Designing a minibinder against a VanZ family protein

The target is a VanZ family protein from unclassified Candidatus Margulisiibacteriota.

Target sequence: MIISKKVAIYYLPPILYMGIIFYLSSRPGSSLHLPEFSNIDKLLHFAEYLGLSFLCYRALFADKRWQFKKISGAVIAFVALFAFFDELHQYFVPGRDASAADFSVDVLGVLVMSWFYKE

Starting binder: NDIKKLIKALIKLYKLLGKLGKQDFKIQIQKKKLKKIAKKGGKKGAKKEAKKIKKELKKNIKENEKTMIKLIKQLIKIFKELIKIMKSHSQ

Predicted structure:
């Protein structure tokens, strides 16, 4: 499979976005001044993975080699896997806790974006 | 300072994401219109309408790609801000 130069640039935004998510999650909790409300943290997780899912869908739809049904399965699997490893990574970061609630919100973000793209 | 700049850059990032999504939706509607016209086939009025929509579609696709390039630049700017924050916290 050879990807055209024009289509390849559509993959750059989700890759860069993933790097930003990973960097933010690798910082100790005390090194960032975040709001103390747990709802704000959940909102940030949702926004992060909603945005990532959007960029992934854009890239795969621009890559016309993909079937539409396979696109949603691929995006959900990829983003959920990234979220899982990101939460696992946070377990080892001082001042950060891995939580199933955070992972659930991350997955909700990809599911909401998948719903928009289903139609 | 650096954290304020990061927050401002993140806000601009999400504005660009919103603009990109709005443009994508507009392009999708135009593509659906062209499909409907193609199914009707053959009519002179439909042919002229399709040509006009194709012209606007090309313009909107160009704007969408320009917005994506702005998004890439904004993502790079956010990485630069994150690197600055890392250096200011070094022991």
């Amino acid at each position: 499979m050879i990807i055209s130069k024009k289509v390849a640039i559509y993959y750059l935004p989700p890759i860069l976005y993933m790097g930003i998510i990973f960097y933010l999650s690798s910082r100790p909790g005390s090194s960032l001044h975040l709001p103390e409300f747990s709802n704000i943290d959940k909102l940030l997780h949702f926004a992060e993975y909603l945005g990532l899912s959007f960029l992934c869908y854009r890239a795969l739809f621009a890559d016309k080699r993909w079937q539409f049904k396979k696109i949603s399965g691929a995006v959900i699997a990829f983003v959920a896997l990234f979220a899982f490893f990101d939460e696992l990574h946070q377990y080892f970061v001082p001042g950060r806790d891995a939580s199933a609630a955070d992972f659930s919100v991350d997955v909700l973000g990809v599911l909401v974006m998948s719903w928009f793209y289903k139609e | 300072n650096d954290i304020k700049k990061l927050i401002k850059a993140l806000i601009k990032l999400y504005k660009l994401l919103g603009k990109l999504g709005k443009q994508d939706f507009k392009i999708q509607i135009q593509k659906k219109k062209l499909k409907k016209i193609a199914k009707k086939g053959g009519k002179k009025g439909a042919k002229k309408e399709a040509k006009k929509i194709k012209k606007e579609l090309k313009k909107n696709i160009k704007e969408n790609e320009k917005t994506m390039i702005k998004l890439i630049k904004q993502l790079i700017k956010i990485f630069k801000e994150l690197i600055k924050i890392m250096k200011s916290h070094s022991q």

All structures here are computed, and every statement about binding is a prediction drawn from a modeled interface rather than a measurement.

Trial 1. If I had to sum up the prediction for Q28R/L75Q in a word, it would be better. On the binder's first helix, Q28 makes no lasting contact, whereas arginine just reaches target F116, Y117 and E119. On the second helix, Q75 keeps most of leucine's packing, against target P13, L16 and I20, and adds a hydrogen bond to the P13 backbone. Binder E65 also gains a hydrogen bond to target Y10. Either change could be responsible, and both enter the parent sequence, the best design so far.

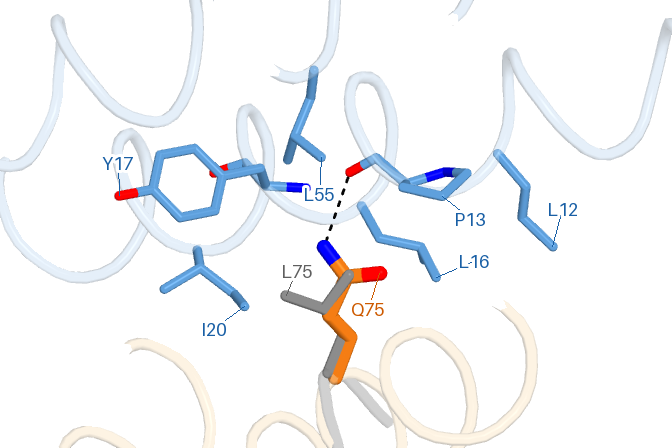
L75Q near target P13, L16, Y17 and I20, with the old side chain gray, the new one orange and target residues blue. Only one of the repeated predictions is pictured each time, with dashes for its possible hydrogen bonds; a bond that most other predictions lack is treated as absent in the text.

Trial 2. All told, the L20M/M86I variant is predicted to bind about as well as the parent sequence, which stays as it is. Methionine at binder position 20 lies against target F54 and R58 just as leucine does, and I86 takes over the contact with target Y23. Both sites seem to tolerate these hydrophobic swaps.

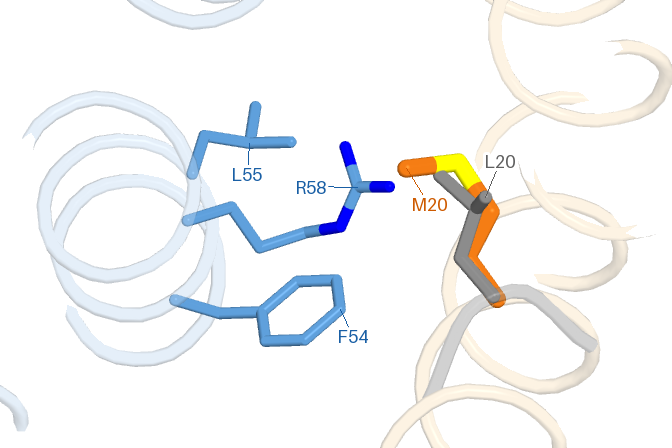
L20M beside target F54, L55 and R58.

Trial 3. L13K/E65D appears to impair predicted binding, and is dropped. Binder K13 still touches target Y17 and adds a salt bridge to E48, while the shorter D65 trades the hydrogen bond with target Y10 for a salt bridge to K5. Elsewhere, binder Y14 loses its hydrogen bond to target Y17, and binder D24 its salt bridge to target R58. The new charge pairs apparently do not repay these losses.

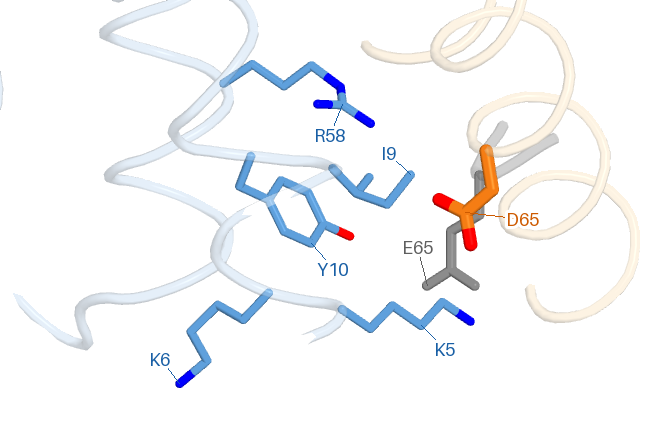
E65D among target K5, K6, I9, Y10 and R58.

Trial 4. Introduced into the binder, L13I/L20F gives a predicted affinity that is badly compromised, and the pair is discarded. The original leucines rest against target Y17 and against F54 and R58, respectively, but the variant cannot be placed reliably, so there are no new contacts to read. A branched isoleucine or a bulky ring might fit poorly; this trial cannot say which.

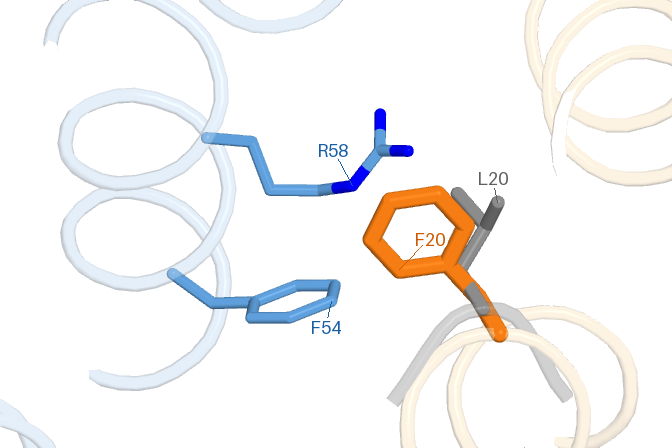
L20F near target F54 and R58, with the variant superposed on the earlier pose.

Trial 5. As long as G21I/I78K is included, the binder is expected to fall far short of the parent sequence, so we leave it out. Isoleucine makes fuller contact with target F54 than glycine does, but K78 gives up the hydrophobic contact with target I20. The D24 salt bridge to target R58 and the E65 hydrogen bond to target Y10 also go. Lysine may suit its nonpolar neighbor poorly, or the rigid isoleucine may disturb the nearby R58 contacts.

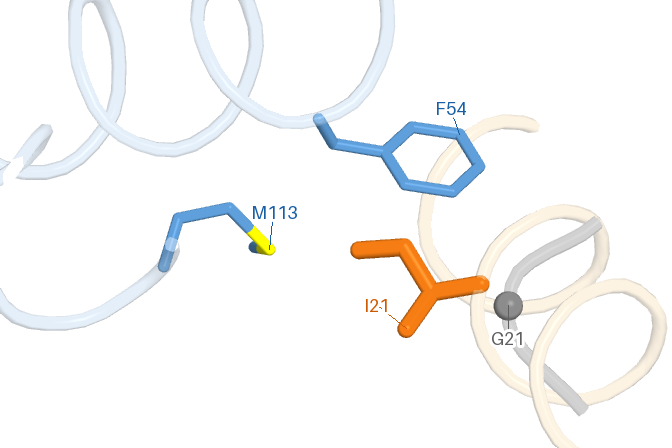
G21I beside target F54 and M113.

Trial 6. In a word or two, the prediction for L20F/L82I is much worse, and the parent sequence stands. There, binder L20 meets target F54 and R58, and L82 meets target Y23; the variant has no dependable placement. L20F is shared with trial 4, which makes me suspect that the ring is too bulky here, though it is not tested alone.

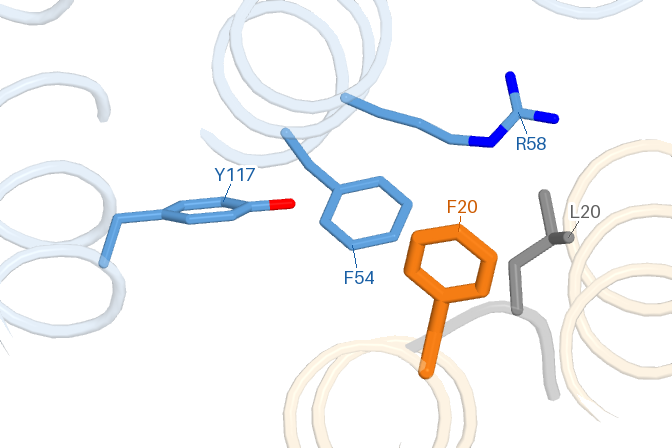
L20F with target F54, R58 and Y117.

Trial 7. All told, the D24N/E65Q variant is predicted to bind far more weakly, and is set aside. Binder D24 normally forms a salt bridge with target R58, and E65 accepts a hydrogen bond from target Y10. The amides keep roughly the same shapes without the charge, and the modeled placement becomes uncertain. I infer that at least one acid matters on this basic stretch of the target.

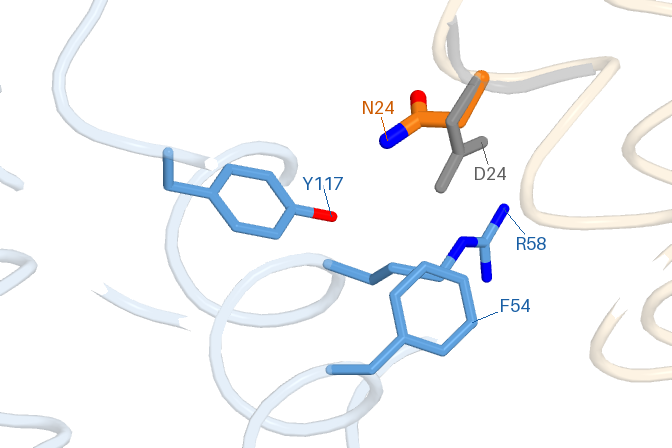
D24N near target F54, R58 and Y117, with the variant superposed on the earlier pose.

Trial 8. L20M/D24P appears to impair predicted binding severely, and is not kept. Both binder positions ordinarily contact target F54 and R58, but no trustworthy arrangement emerges for the variant. Since L20M is tolerated in trial 2, proline is the likelier cause: it removes the charge that pairs with R58 and interrupts the helix's backbone hydrogen bonding.

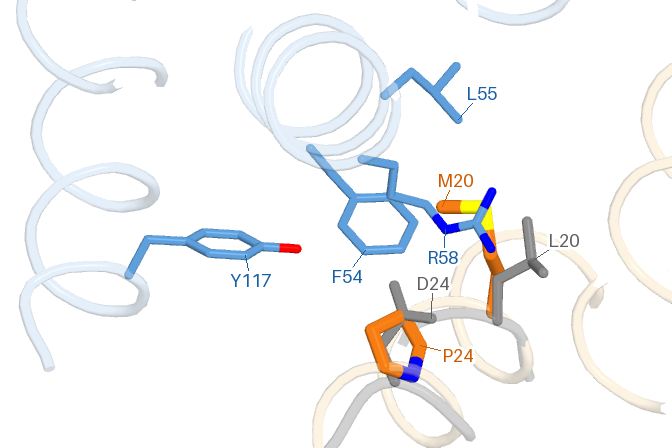
L20M/D24P near target F54, L55, R58 and Y117, with the variant superposed on the earlier pose.

Trial 9. With L20P/I85A introduced, the computed affinity is greatly reduced, and the parent sequence is unchanged. Binder P20 touches target F54 but no longer R58, and A85 loses isoleucine's glancing contact with target Y23 and R27. The binder shifts, breaking the D24 salt bridge and the Y14 contacts with target Y17 and A47. Proline distorting the first helix seems the most plausible explanation.

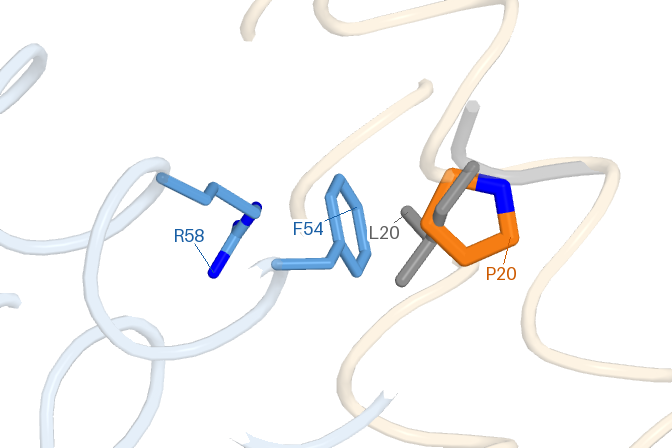
L20P beside target F54 and R58.

Trial 10. With Q75E/F79R included, the binder is expected to track the parent sequence closely, and the pair is not adopted. Binder E75 keeps glutamine's packing, while its modeled hydrogen bond moves from the backbone of target P13 to that of Y17. R79 abandons phenylalanine's contacts with target L16, G19 and I20, as binder L82 picks up I20. The contacts do not really explain why this costs so little.

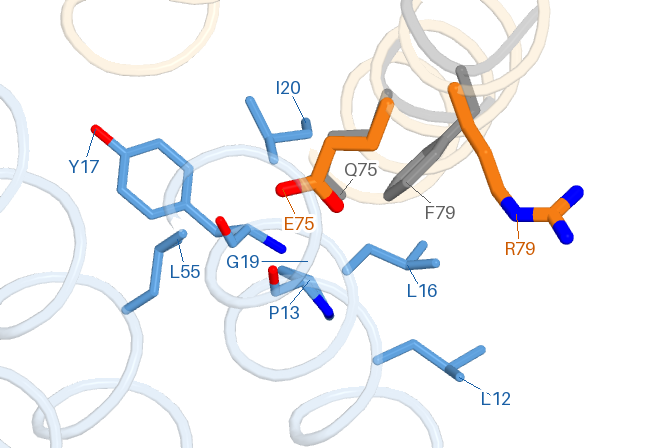
Q75E/F79R along target P13, L16, Y17, G19 and I20.

Trial 11. My one-word summary of the prediction for I78T/L82I is neutral, so the parent sequence holds. Threonine, branched like isoleucine, preserves the contact with target I20, and I82 still meets target Y23. That L82I is tolerated here strengthens the case against L20F in trial 6.

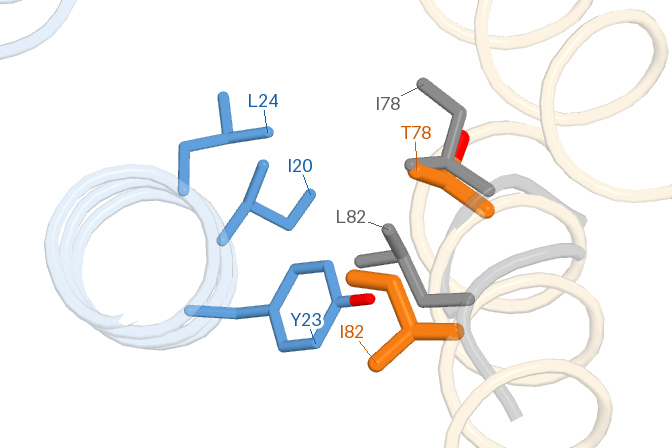
I78T/L82I beside target I20, Y23 and L24.

Trial 12. All told, the K32R/L82M variant is predicted to bind more strongly, and becomes the parent sequence. Binder R32 keeps lysine's salt bridge to target E119. The longer, flexible M82 spans target I20 and Y23, where leucine reaches only Y23, and binder L10 gains contact with target L24. Broader hydrophobic coverage is a reasonable explanation, although arginine may contribute too.

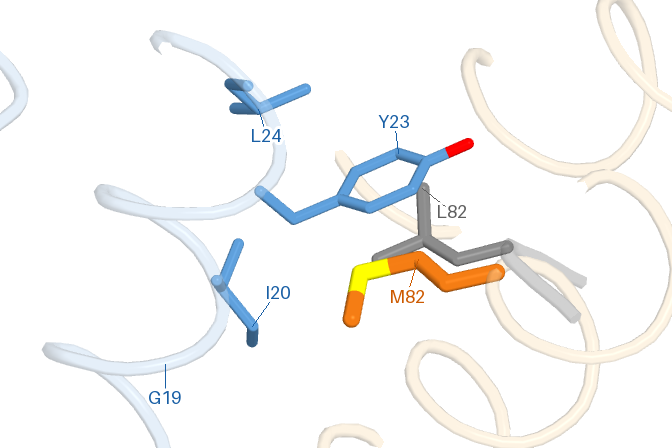
L82M among target G19, I20, Y23 and L24.

Trial 13. G21M/H89E appears to improve predicted binding, and both changes are carried forward. Where glycine only grazes target F54, methionine lies against F54 and M113, perhaps adapting more easily than the isoleucine of trial 5. Near the end of the second helix, E89 turns histidine's faint contact with target R27 into a salt bridge. Binder F25 also settles against target Y117, and R28 moves its hydrogen bond from the backbone of target F116 to that of Y117. The credit cannot be divided between the changes.

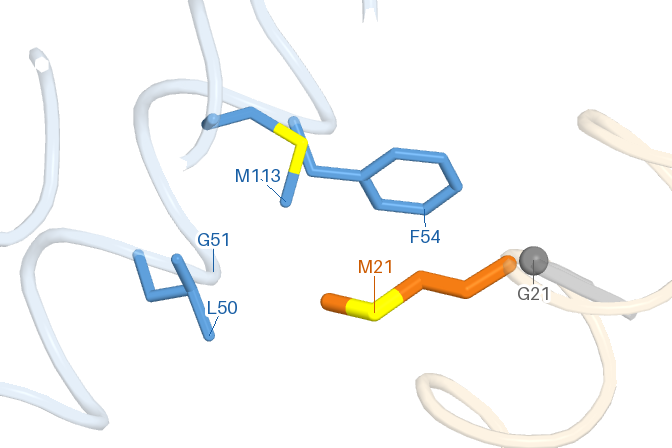
G21M among target L50, G51, F54 and M113.

Trial 14. Introducing K35R/S90H leaves the predicted affinity essentially conserved, and we keep the parent sequence. Binder R35 loses lysine's salt bridge to target E119, and neither serine nor histidine at position 90 engages the target consistently. The bridge may be dispensable because binder R28 and R32 lie by the same glutamate.

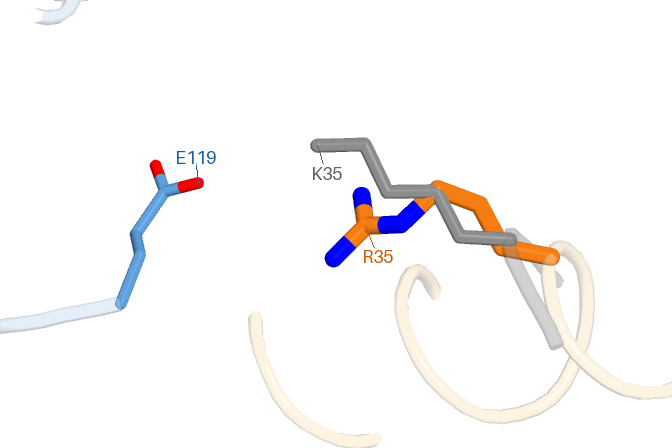
K35R near target E119.

Trial 15. As long as M21E/I76V is present, the binder is expected to underperform the parent sequence by a wide margin, and the pair is rejected. Binder position 21 leaves target F54 and M113, and its glutamate pairs with target R27 in a different binding arrangement. V76 loses a marginal contact with target L16. Most likely the hydrophobic patch disfavors a charge, and the new salt bridge is no substitute for the original fit.

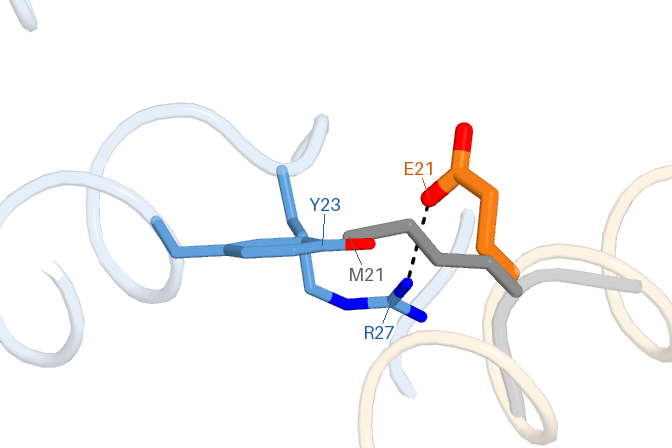
M21E near target Y23 and R27, with the earlier binder superposed on the new pose.

Trial 16. Put in a word, the prediction for L20V/E89Y is worse, so neither change is retained. The shorter valine reaches target F54 but not R58, and binder D24 loses its salt bridge to R58 as well. Tyrosine merely brushes target R27, with which glutamate forms a salt bridge. Weaker engagement of both arginines probably accounts for the decline.

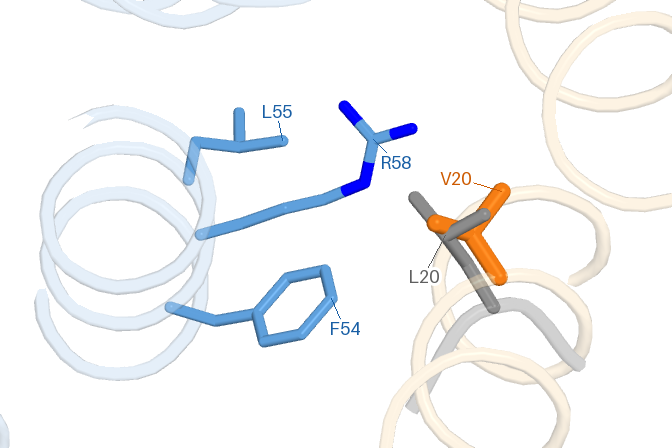
L20V beside target F54, L55 and R58.

Trial 17. All told, the R28W/M82Q variant is predicted to bind much more weakly, and is not taken up. Binder R28 lies against target Y117, hydrogen-bonds to its backbone and pairs with E119; tryptophan keeps none of this. The polar Q82 retains target Y23 but loses I20. Binder F25 also comes away from target F116 and Y117, and E65 from target Y10. Losses on both helices could contribute.

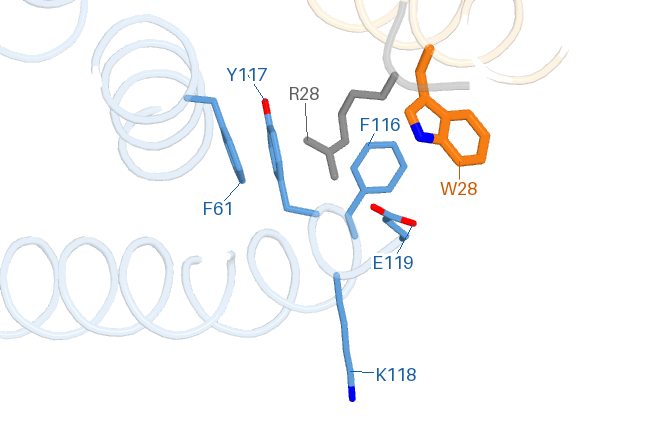
R28W near target F61, F116, Y117, K118 and E119.

The best design overall is the one from trial 13, which carries G21M/Q28R/K32R/L75Q/L82M/H89E. It has a confidently modeled interface and is predicted to bind far better than the starting binder.

Final binder: NDIKKLIKALIKLYKLLGKLMKQDFKIRIQKRKLKKIAKKGGKKGAKKEAKKIKKELKKNIKENEKTMIKLIKQQIKIFKEMIKIMKSESQ

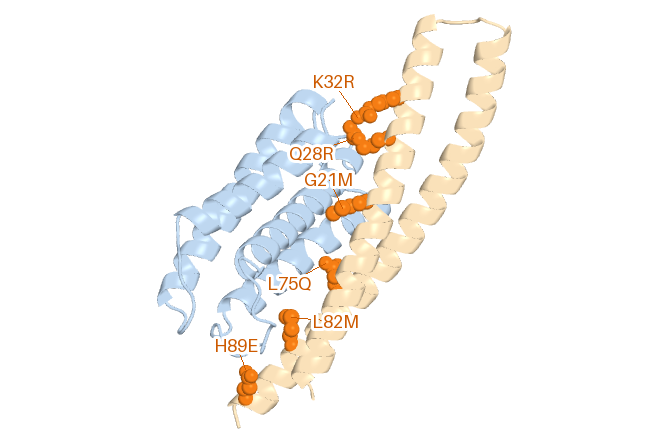
The final complex, with the target pale blue, the binder pale orange and side chains that differ from the start as orange spheres.

For this target, the predictions favor two helices with hydrophobic faces and well-placed polar groups, with the caveat that every change was tested in a pair. On the binder's first helix, L13, Y14 and L17 gather around target Y17, with Y14 supplying a hydrogen bond. The patch at target F54 suits leucine or methionine at binder position 20 and methionine at 21. Beside it, D24 pairs with target R58, a bridge that is lost in several of the variants predicted to be weaker. F25 and R28 hold the target's C-terminal end around Y117 and E119, while the K35 bridge seems optional.

On the binder's second helix, the models favor an acid at 65 for target K6 and Y10, nonpolar M68, L71 and I72 around target P13, and glutamine or glutamate at 75. Positions 78, 82 and 86 cover target I20 and Y23 with uncharged side chains, methionine being favored at 82, and E89 complements target R27. Position 79 is more forgiving than its contacts suggest.

The predictions argue against proline in the first helix, phenylalanine or valine at 20, charge at 21 or 78, neutralizing the acids at 24 and 65, and tryptophan at 28. They also give little reward for a new salt bridge that comes at the expense of the existing fit.